Q: The target is an HTH marR-type domain-containing protein from Eubacteriales: MLSYNENDITGKLIHNLWAIHHVMCSISGGRAGQKRILTILLRNGTVTQAELTEHLGIHPGSASEVLSKLENSGLIHREENRADRRTIDICLTEKGKAEAEIALAQREQAKKEMFSVLSEKEQAELLALLEKLMADWNTRYARQAERGRK

The starting minibinder is: SELREAFFRDLLFAFDPELEENWADVAGAFLVEDDPRLNELADEALREAIEEVLASHPDYEVSAEEIYERNRPDYEENARQFLAFRLLFLD

Backbone model:
């Protein structure tokens, strides 16, 4: 650090890890919340509003508002559970299923494009190195790593 | 300059956790599209991150209010990008 030059490998690693994080965040597309909810429903079928609210970690009022918008757009259907009328079941409509499948395909394509400059072997090598770092950093920086994982 | 650079590094590491600590409010505002509360929540998270860094490092001699006012719009956009990334790619 004190005897620093422009070829400092550690400095370049720090810079690139930071820059990569920024690029990944900047390329995330719009309607991320809608896409997330639809793909949860595609994977799980019918879920309760309470289960979805808890999974998303949001306030019930926010959940009710976003779900009302999705229902008004014809993407989901909500129905009182016959066994427990305090429970609201949520499922995809046919339109919602189609949009969920598109969102899932877009997510998979984006993941492929992100790493396409690397061969499959290079991706595996990079992953191994990153997992090795994180195993050490999770112990060494436990307080900060715990906050970042939430 | 070394201290100022260290301050900005520490601030970057504090900001995302502050958003996560307020997840119910922040993610809720984000999911309810076009909600101006997200900017307010991002601004609050930025203030808390600045305060946390300065409380831990009183030797950083920076103008917290100048940093906040100059960087607030960038951090508002960063919050949106962070939330979109979390919701799209992380569980």

A: Every structure and outcome here comes from computational prediction, not from laboratory measurement.

Q: The first round makes Glu20Asp + Phe30Trp + Leu88Phe in the binder. Glu20 grazes the target's Gly148 and Lys150, Phe30 rests on its Ala32, and Leu88 meets its Ser28, Ala32 and Lys35. What happens?

A: The variant ranks worse and has no reliable placement. The larger rings may crowd the interface, but no mutation is tested separately.

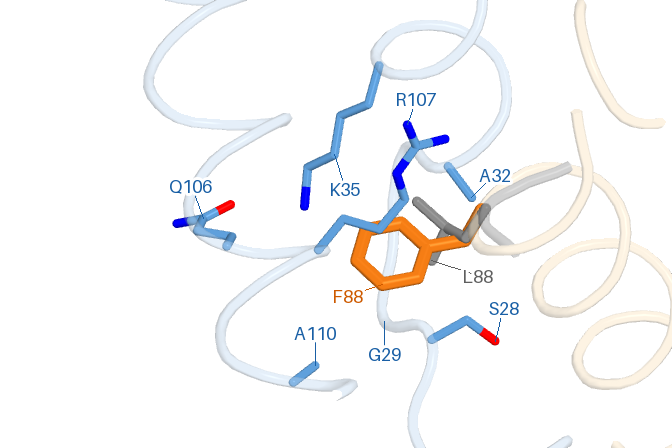
Leu88Phe near the target's Ser28, Ala32 and Lys35, with the old side chain gray, the new one orange and target residues blue. The close-ups each come from a single predicted structure, whose polar contacts are dashed; the text follows the consensus of the predictions, so the two can differ.

Q: What about Leu31Gln? This helix 2 leucine lies against the target's Gly33 and Ile58.

A: It is a predicted loss, and the binding mode becomes uncertain. A polar amide probably suits that nonpolar patch poorly.

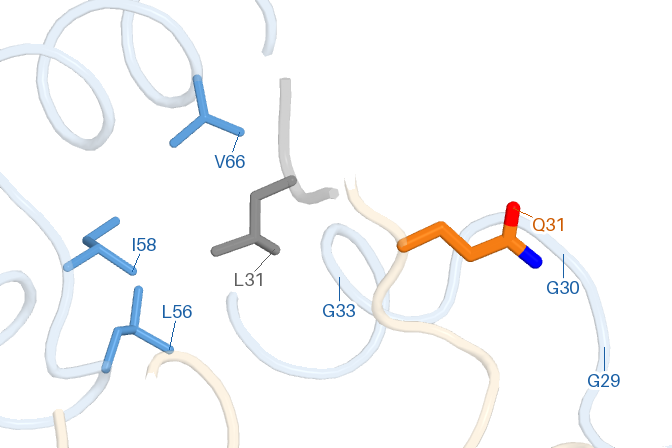
Leu31Gln, overlaid on the earlier pose, near the target's Gly33 and Ile58.

Q: Next is Ala27Leu + Val32Leu + Glu52Met. Ala27 brushes the target's Ile58, Val32 contacts its Ser62 and Glu65, and Glu52 has no lasting partner.

A: The predicted effect is negative, with no dependable pose. Added bulk on helix 2 is one possible cause.

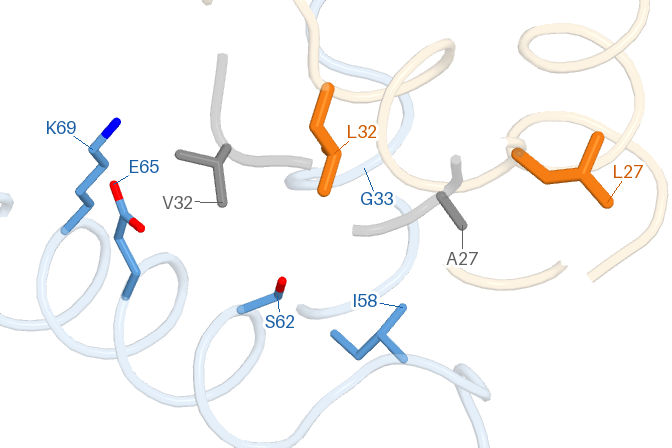
Val32Leu and Ala27Leu, overlaid on the earlier pose, near the target's Ile58, Ser62 and Glu65.

Q: And Phe89His? On helix 4, Phe89 sits against the target's Arg107, Ala110, Lys111 and Met114.

A: It is inferior by the score and cannot be placed with confidence. Those side chains offer considerable hydrocarbon surface, which a smaller, polar ring likely covers less well.

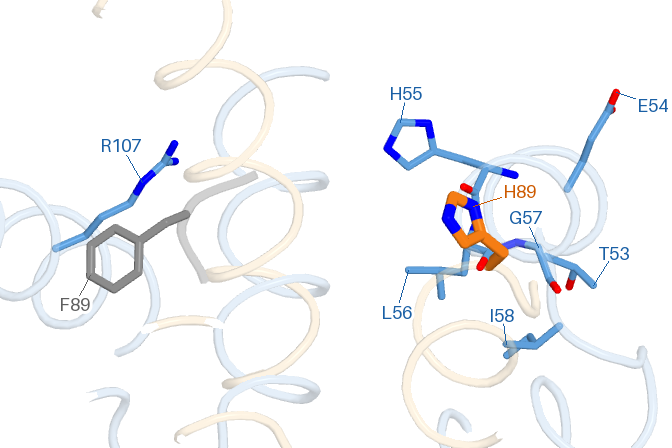
Phe89His, overlaid on the earlier pose, with the target's His55, Leu56 and Arg107.

Q: How does Leu88His fare, replacing the leucine by the target's Ser28, Ala32 and Lys35?

A: It ranks worse, without a settled pose, so the starting design remains the current lead. A rigid ring may fit poorly here, consistent with the earlier variant containing Leu88Phe.

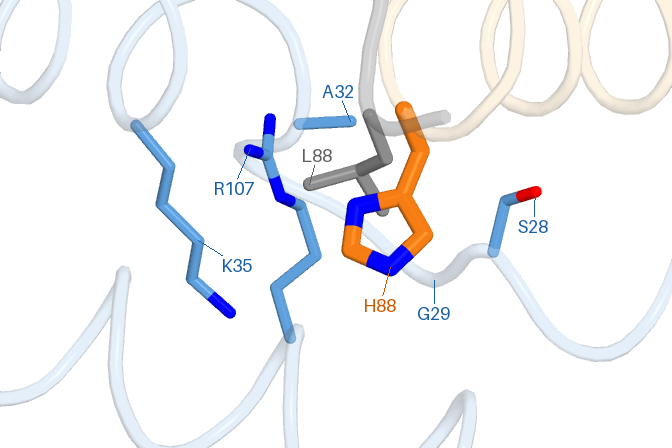
Leu88His beside the target's Ser28, Ala32 and Lys35.

Q: Now take Asp16Glu + Gln81Asp. Asp16, on helix 1, hardly reaches the target's His21, while Gln81, on helix 4, touches its Ser26.

A: This is a large predicted gain and becomes the current lead. Glu16 lies against the target's His21 and hydrogen-bonds to it, plausibly thanks to its extra methylene. Asp81 contacts the target's Cys25 as well as Ser26. The binder's Arg9, Leu12 and Val32 also gain contacts with the target's Trp18, His22 and Lys69, respectively. Neither mutation can be credited alone.

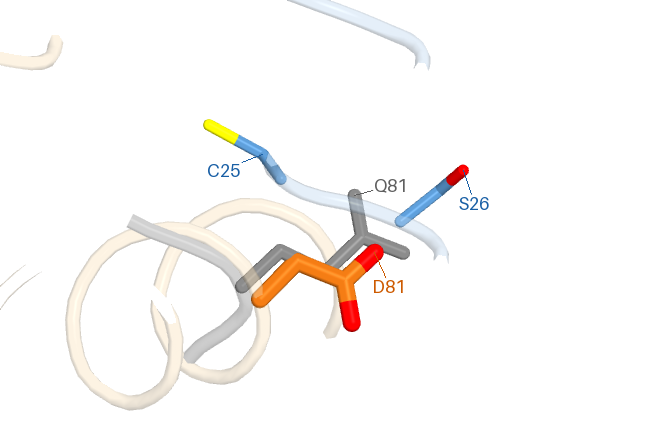
Gln81Asp beside the target's Cys25 and Ser26.

Q: What does Arg9Gly + Glu33Ile do? Arg9 leans on the target's Trp18, and Glu33, in a loop, skims its Lys69.

A: The predicted loss is large, and no trustworthy pose emerges. Glycine removes a contacting side chain and may loosen helix 1, while isoleucine removes a negative charge near a lysine. Either could matter.

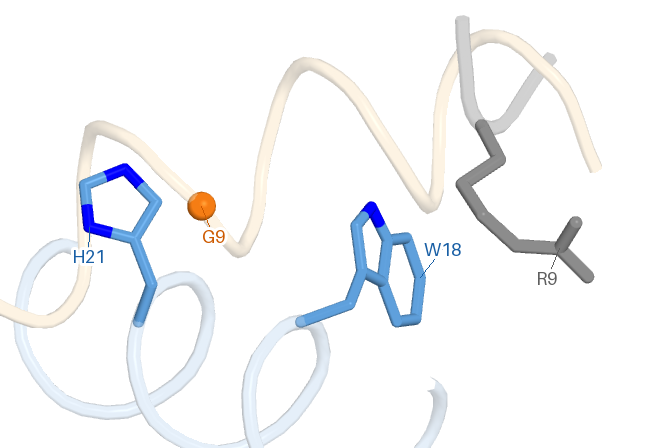
Arg9Gly, overlaid on the earlier pose, near the target's Trp18 and His21.

Q: Phe13 also rests on the target's Trp18. What about Phe13Tyr?

A: The predicted effect is negative. The pose moves, and Tyr13 keeps no consistent target contact. The added hydroxyl may be hard to accommodate there.

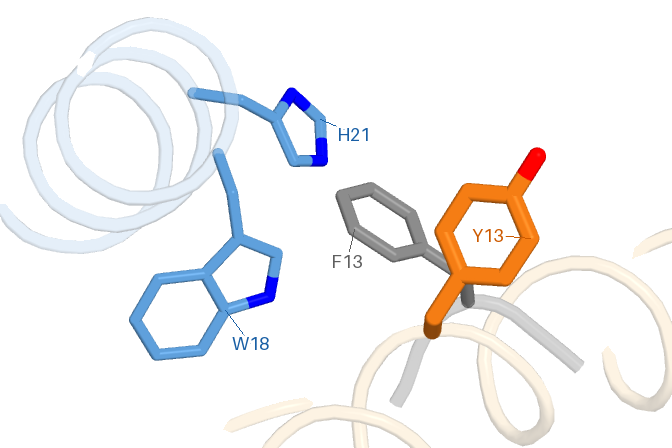
Phe13Tyr near the target's Trp18 and His21.

Q: Consider Leu12Ala + Ala24Ser + Asp81Val. Leu12 touches the target's Trp18 and His22, Ala24 its Ile58 and His59, and Asp81 its Cys25 and Ser26.

A: That ranks far worse, with no reliable docking. Contact points on three helices change together, so the cause is unresolved.

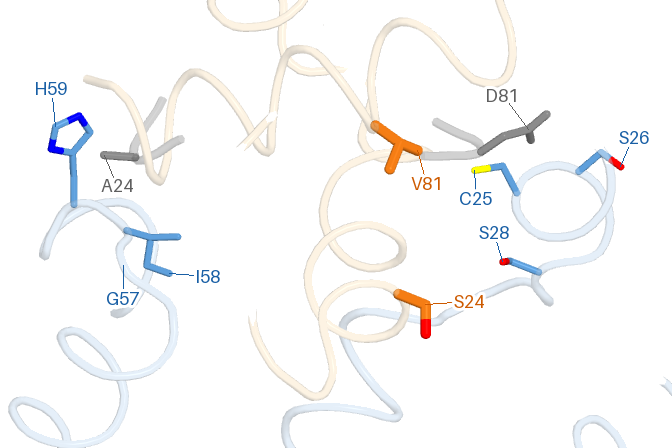
Asp81Val and Ala24Ser, overlaid on the earlier pose, with the target's Cys25, Ser26, Ile58 and His59.

Q: And Leu31Ile + Ala84Lys + Phe85Tyr? Leu31 meets the target's Gly33 and Ile58, Ala84 grazes its Ser28, Gly29 and Ala32, and Phe85 covers its Met24 and Cys25.

A: The combination is inferior by the score. Ile31 trades the target's Gly33 for Val66, Lys84 settles against the target's Ser28 and Ala32, and Tyr85 keeps the same partners. The binder's Asp91 gains a salt bridge to the target's Arg36, but the binder's Leu87 and Leu90 lose backbone hydrogen bonds to that arginine, which may outweigh the additions.

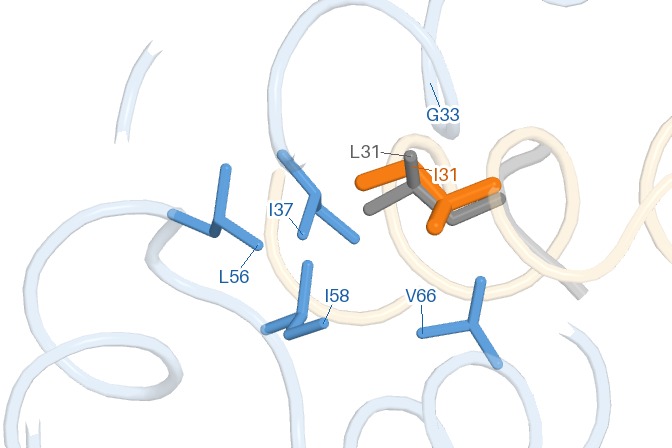
Leu31Ile among the target's Gly33, Ile58 and Val66.

Q: What about Leu12Ser alone, changing the leucine against the target's Trp18 and His22?

A: It ranks better and becomes the current lead. Ser12 hydrogen-bonds to the target's Trp18, and the binder's Phe89 gains contact with the target's Met114. A small polar group seems to serve better here than hydrophobic bulk.

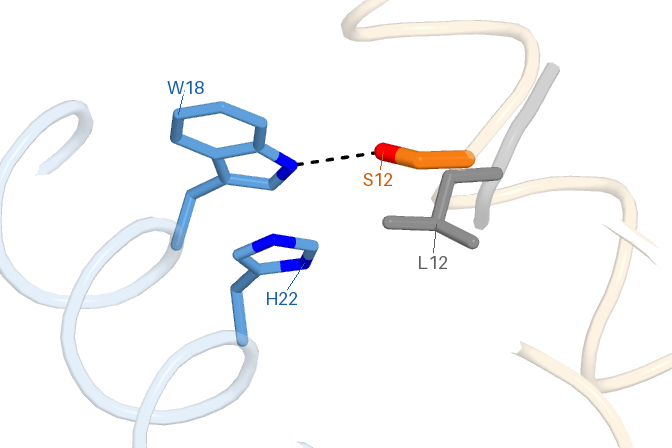
Leu12Ser beside the target's Trp18 and His22.

Q: Next comes Ser12Tyr + Ala24Thr + Leu31Ile. Ser12 bonds to the target's Trp18, Ala24 touches its Ile58 and His59, and Leu31 sits by its Ile58.

A: The predicted effect is strongly negative. Tyr12 spreads across the target's Trp18, His21 and His22, hydrogen-bonding to His22. Thr24 adds a bond to the target's Gly57 backbone, and Ile31 meets the target's Leu56, Ile58 and Val66. The serine's bond and a few contacts elsewhere disappear, but the contacts do not readily explain so large a drop.

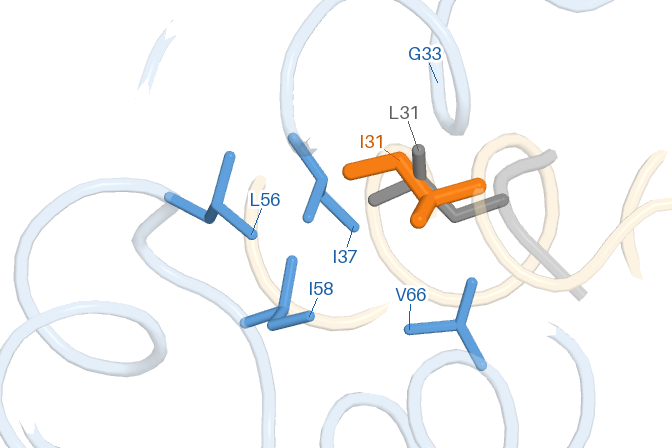
Leu31Ile near the target's Leu56, Ile58 and Val66.

Q: How about Glu2Ala + Val32Thr + Leu88Asp? Glu2 contacts the target's Ser3 and Tyr4, Val32 its Glu65 and Lys69, and Leu88 its Lys35 and Arg107.

A: This is superior by the score and takes over as the current lead. The pose shifts, and Ala2 has no stable partner. Thr32 adds the target's Ser62 and keeps a backbone hydrogen bond to its Lys69, while Asp88 keeps one to its Arg107. The binder's Leu31 gains a backbone bond to the target's Gln34, though the binder's Phe89 leaves the target's Arg107 and Lys111. Threonine and aspartate may suit their polar surroundings, but their separate effects are unknown.

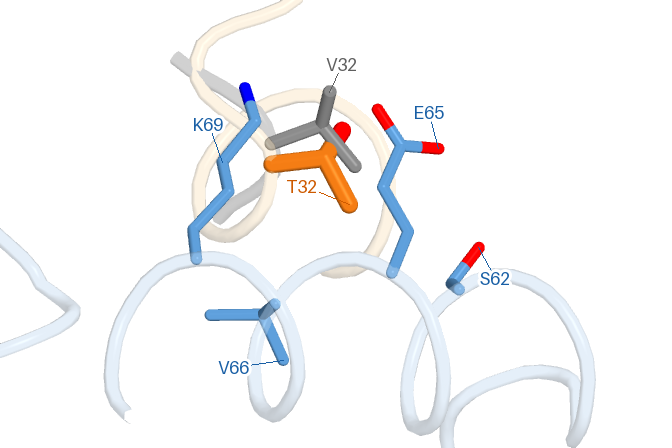
Val32Thr beside the target's Ser62, Glu65 and Lys69.

Q: Leu31 now touches the target's Gly33, Leu56 and Ile58, besides that bond to Gln34. What does Leu31Asn do?

A: It brings a large predicted loss and leaves the placement uncertain. As with glutamine, the likely problem is a polar amide in a hydrophobic site.

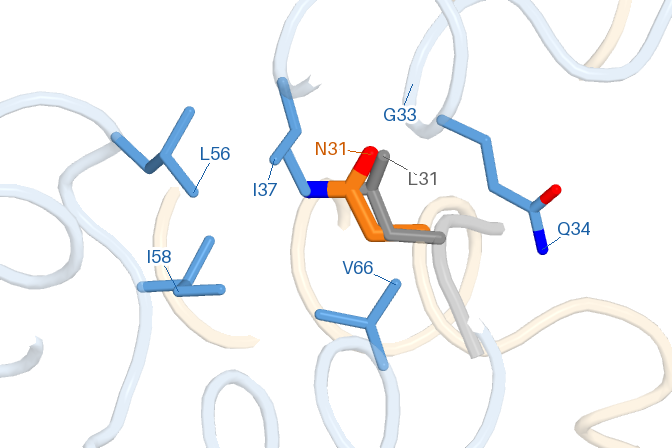
Leu31Asn among the target's Gly33, Gln34, Leu56 and Ile58.

Q: And Glu18Gln, on the binder's helix 1, where the glutamate has no regular target contact?

A: The ranking is essentially unchanged, and the current lead stays. Gln18 also finds no steady partner, which probably explains why two contacts lapse elsewhere but little else differs.

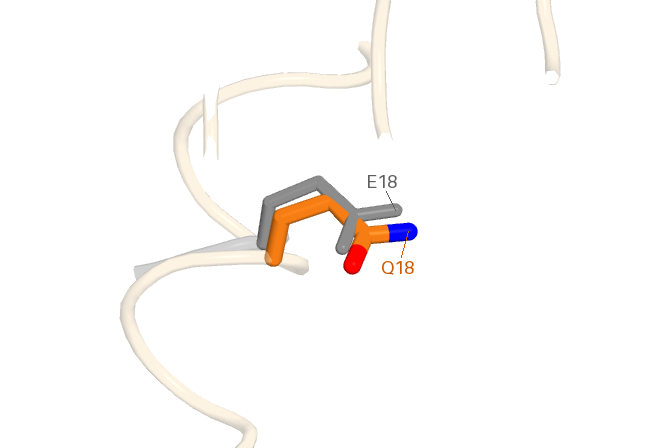
Glu18Gln, with no target residue close enough to draw.

Q: Which design ranks best overall?

A: The one carrying Glu2Ala + Leu12Ser + Asp16Glu + Val32Thr + Gln81Asp + Leu88Asp. It ranks far better than the start, with a confidently predicted interface: SALREAFFRDLSFAFEPELEENWADVAGAFLTEDDPRLNELADEALREAIEEVLASHPDYEVSAEEIYERNRPDYEENARDFLAFRLDFLD

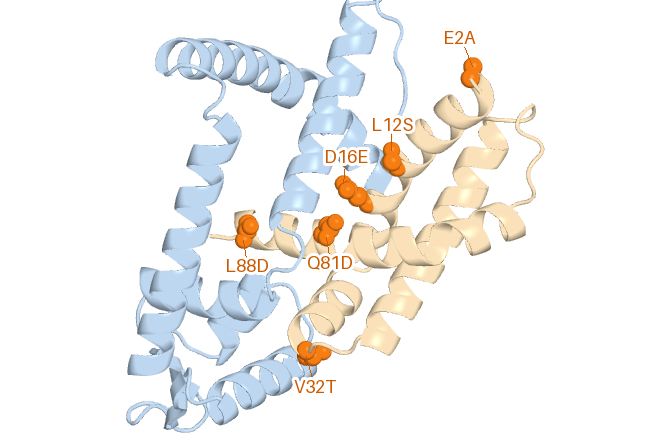
The final complex, with the target pale blue, the binder pale orange and side chains that differ from the start as orange spheres.

Q: What does this target want from a binder?

A: On helix 1, the predictions favor a small hydrogen-bonding Ser12 and a nonpolar Phe13 at the target's Trp18, with Glu16 reaching its His21. On helix 2, the clearest preference is hydrophobic Leu31 against the target's Gly33, Leu56 and Ile58. Nearby, the binder's Trp23, Ala24 and Asp25 hold the target's Leu56 to His59 stretch, and Thr32 meets its Ser62, Glu65 and Lys69.

On helix 4, Asp81 and aromatic Phe85 cover the area around the target's Cys25, and Asp88 lies by its Arg107. The binder's Leu87 and Leu90 make backbone bonds to the target's Arg36. Support for Glu16, Thr32, Asp81 and Asp88 comes only from combined mutations.

The predictions disfavor polar amides at binder position 31, tyrosine at 13, and histidine at 88 or 89. Extra contacts alone do not ensure a better ranking.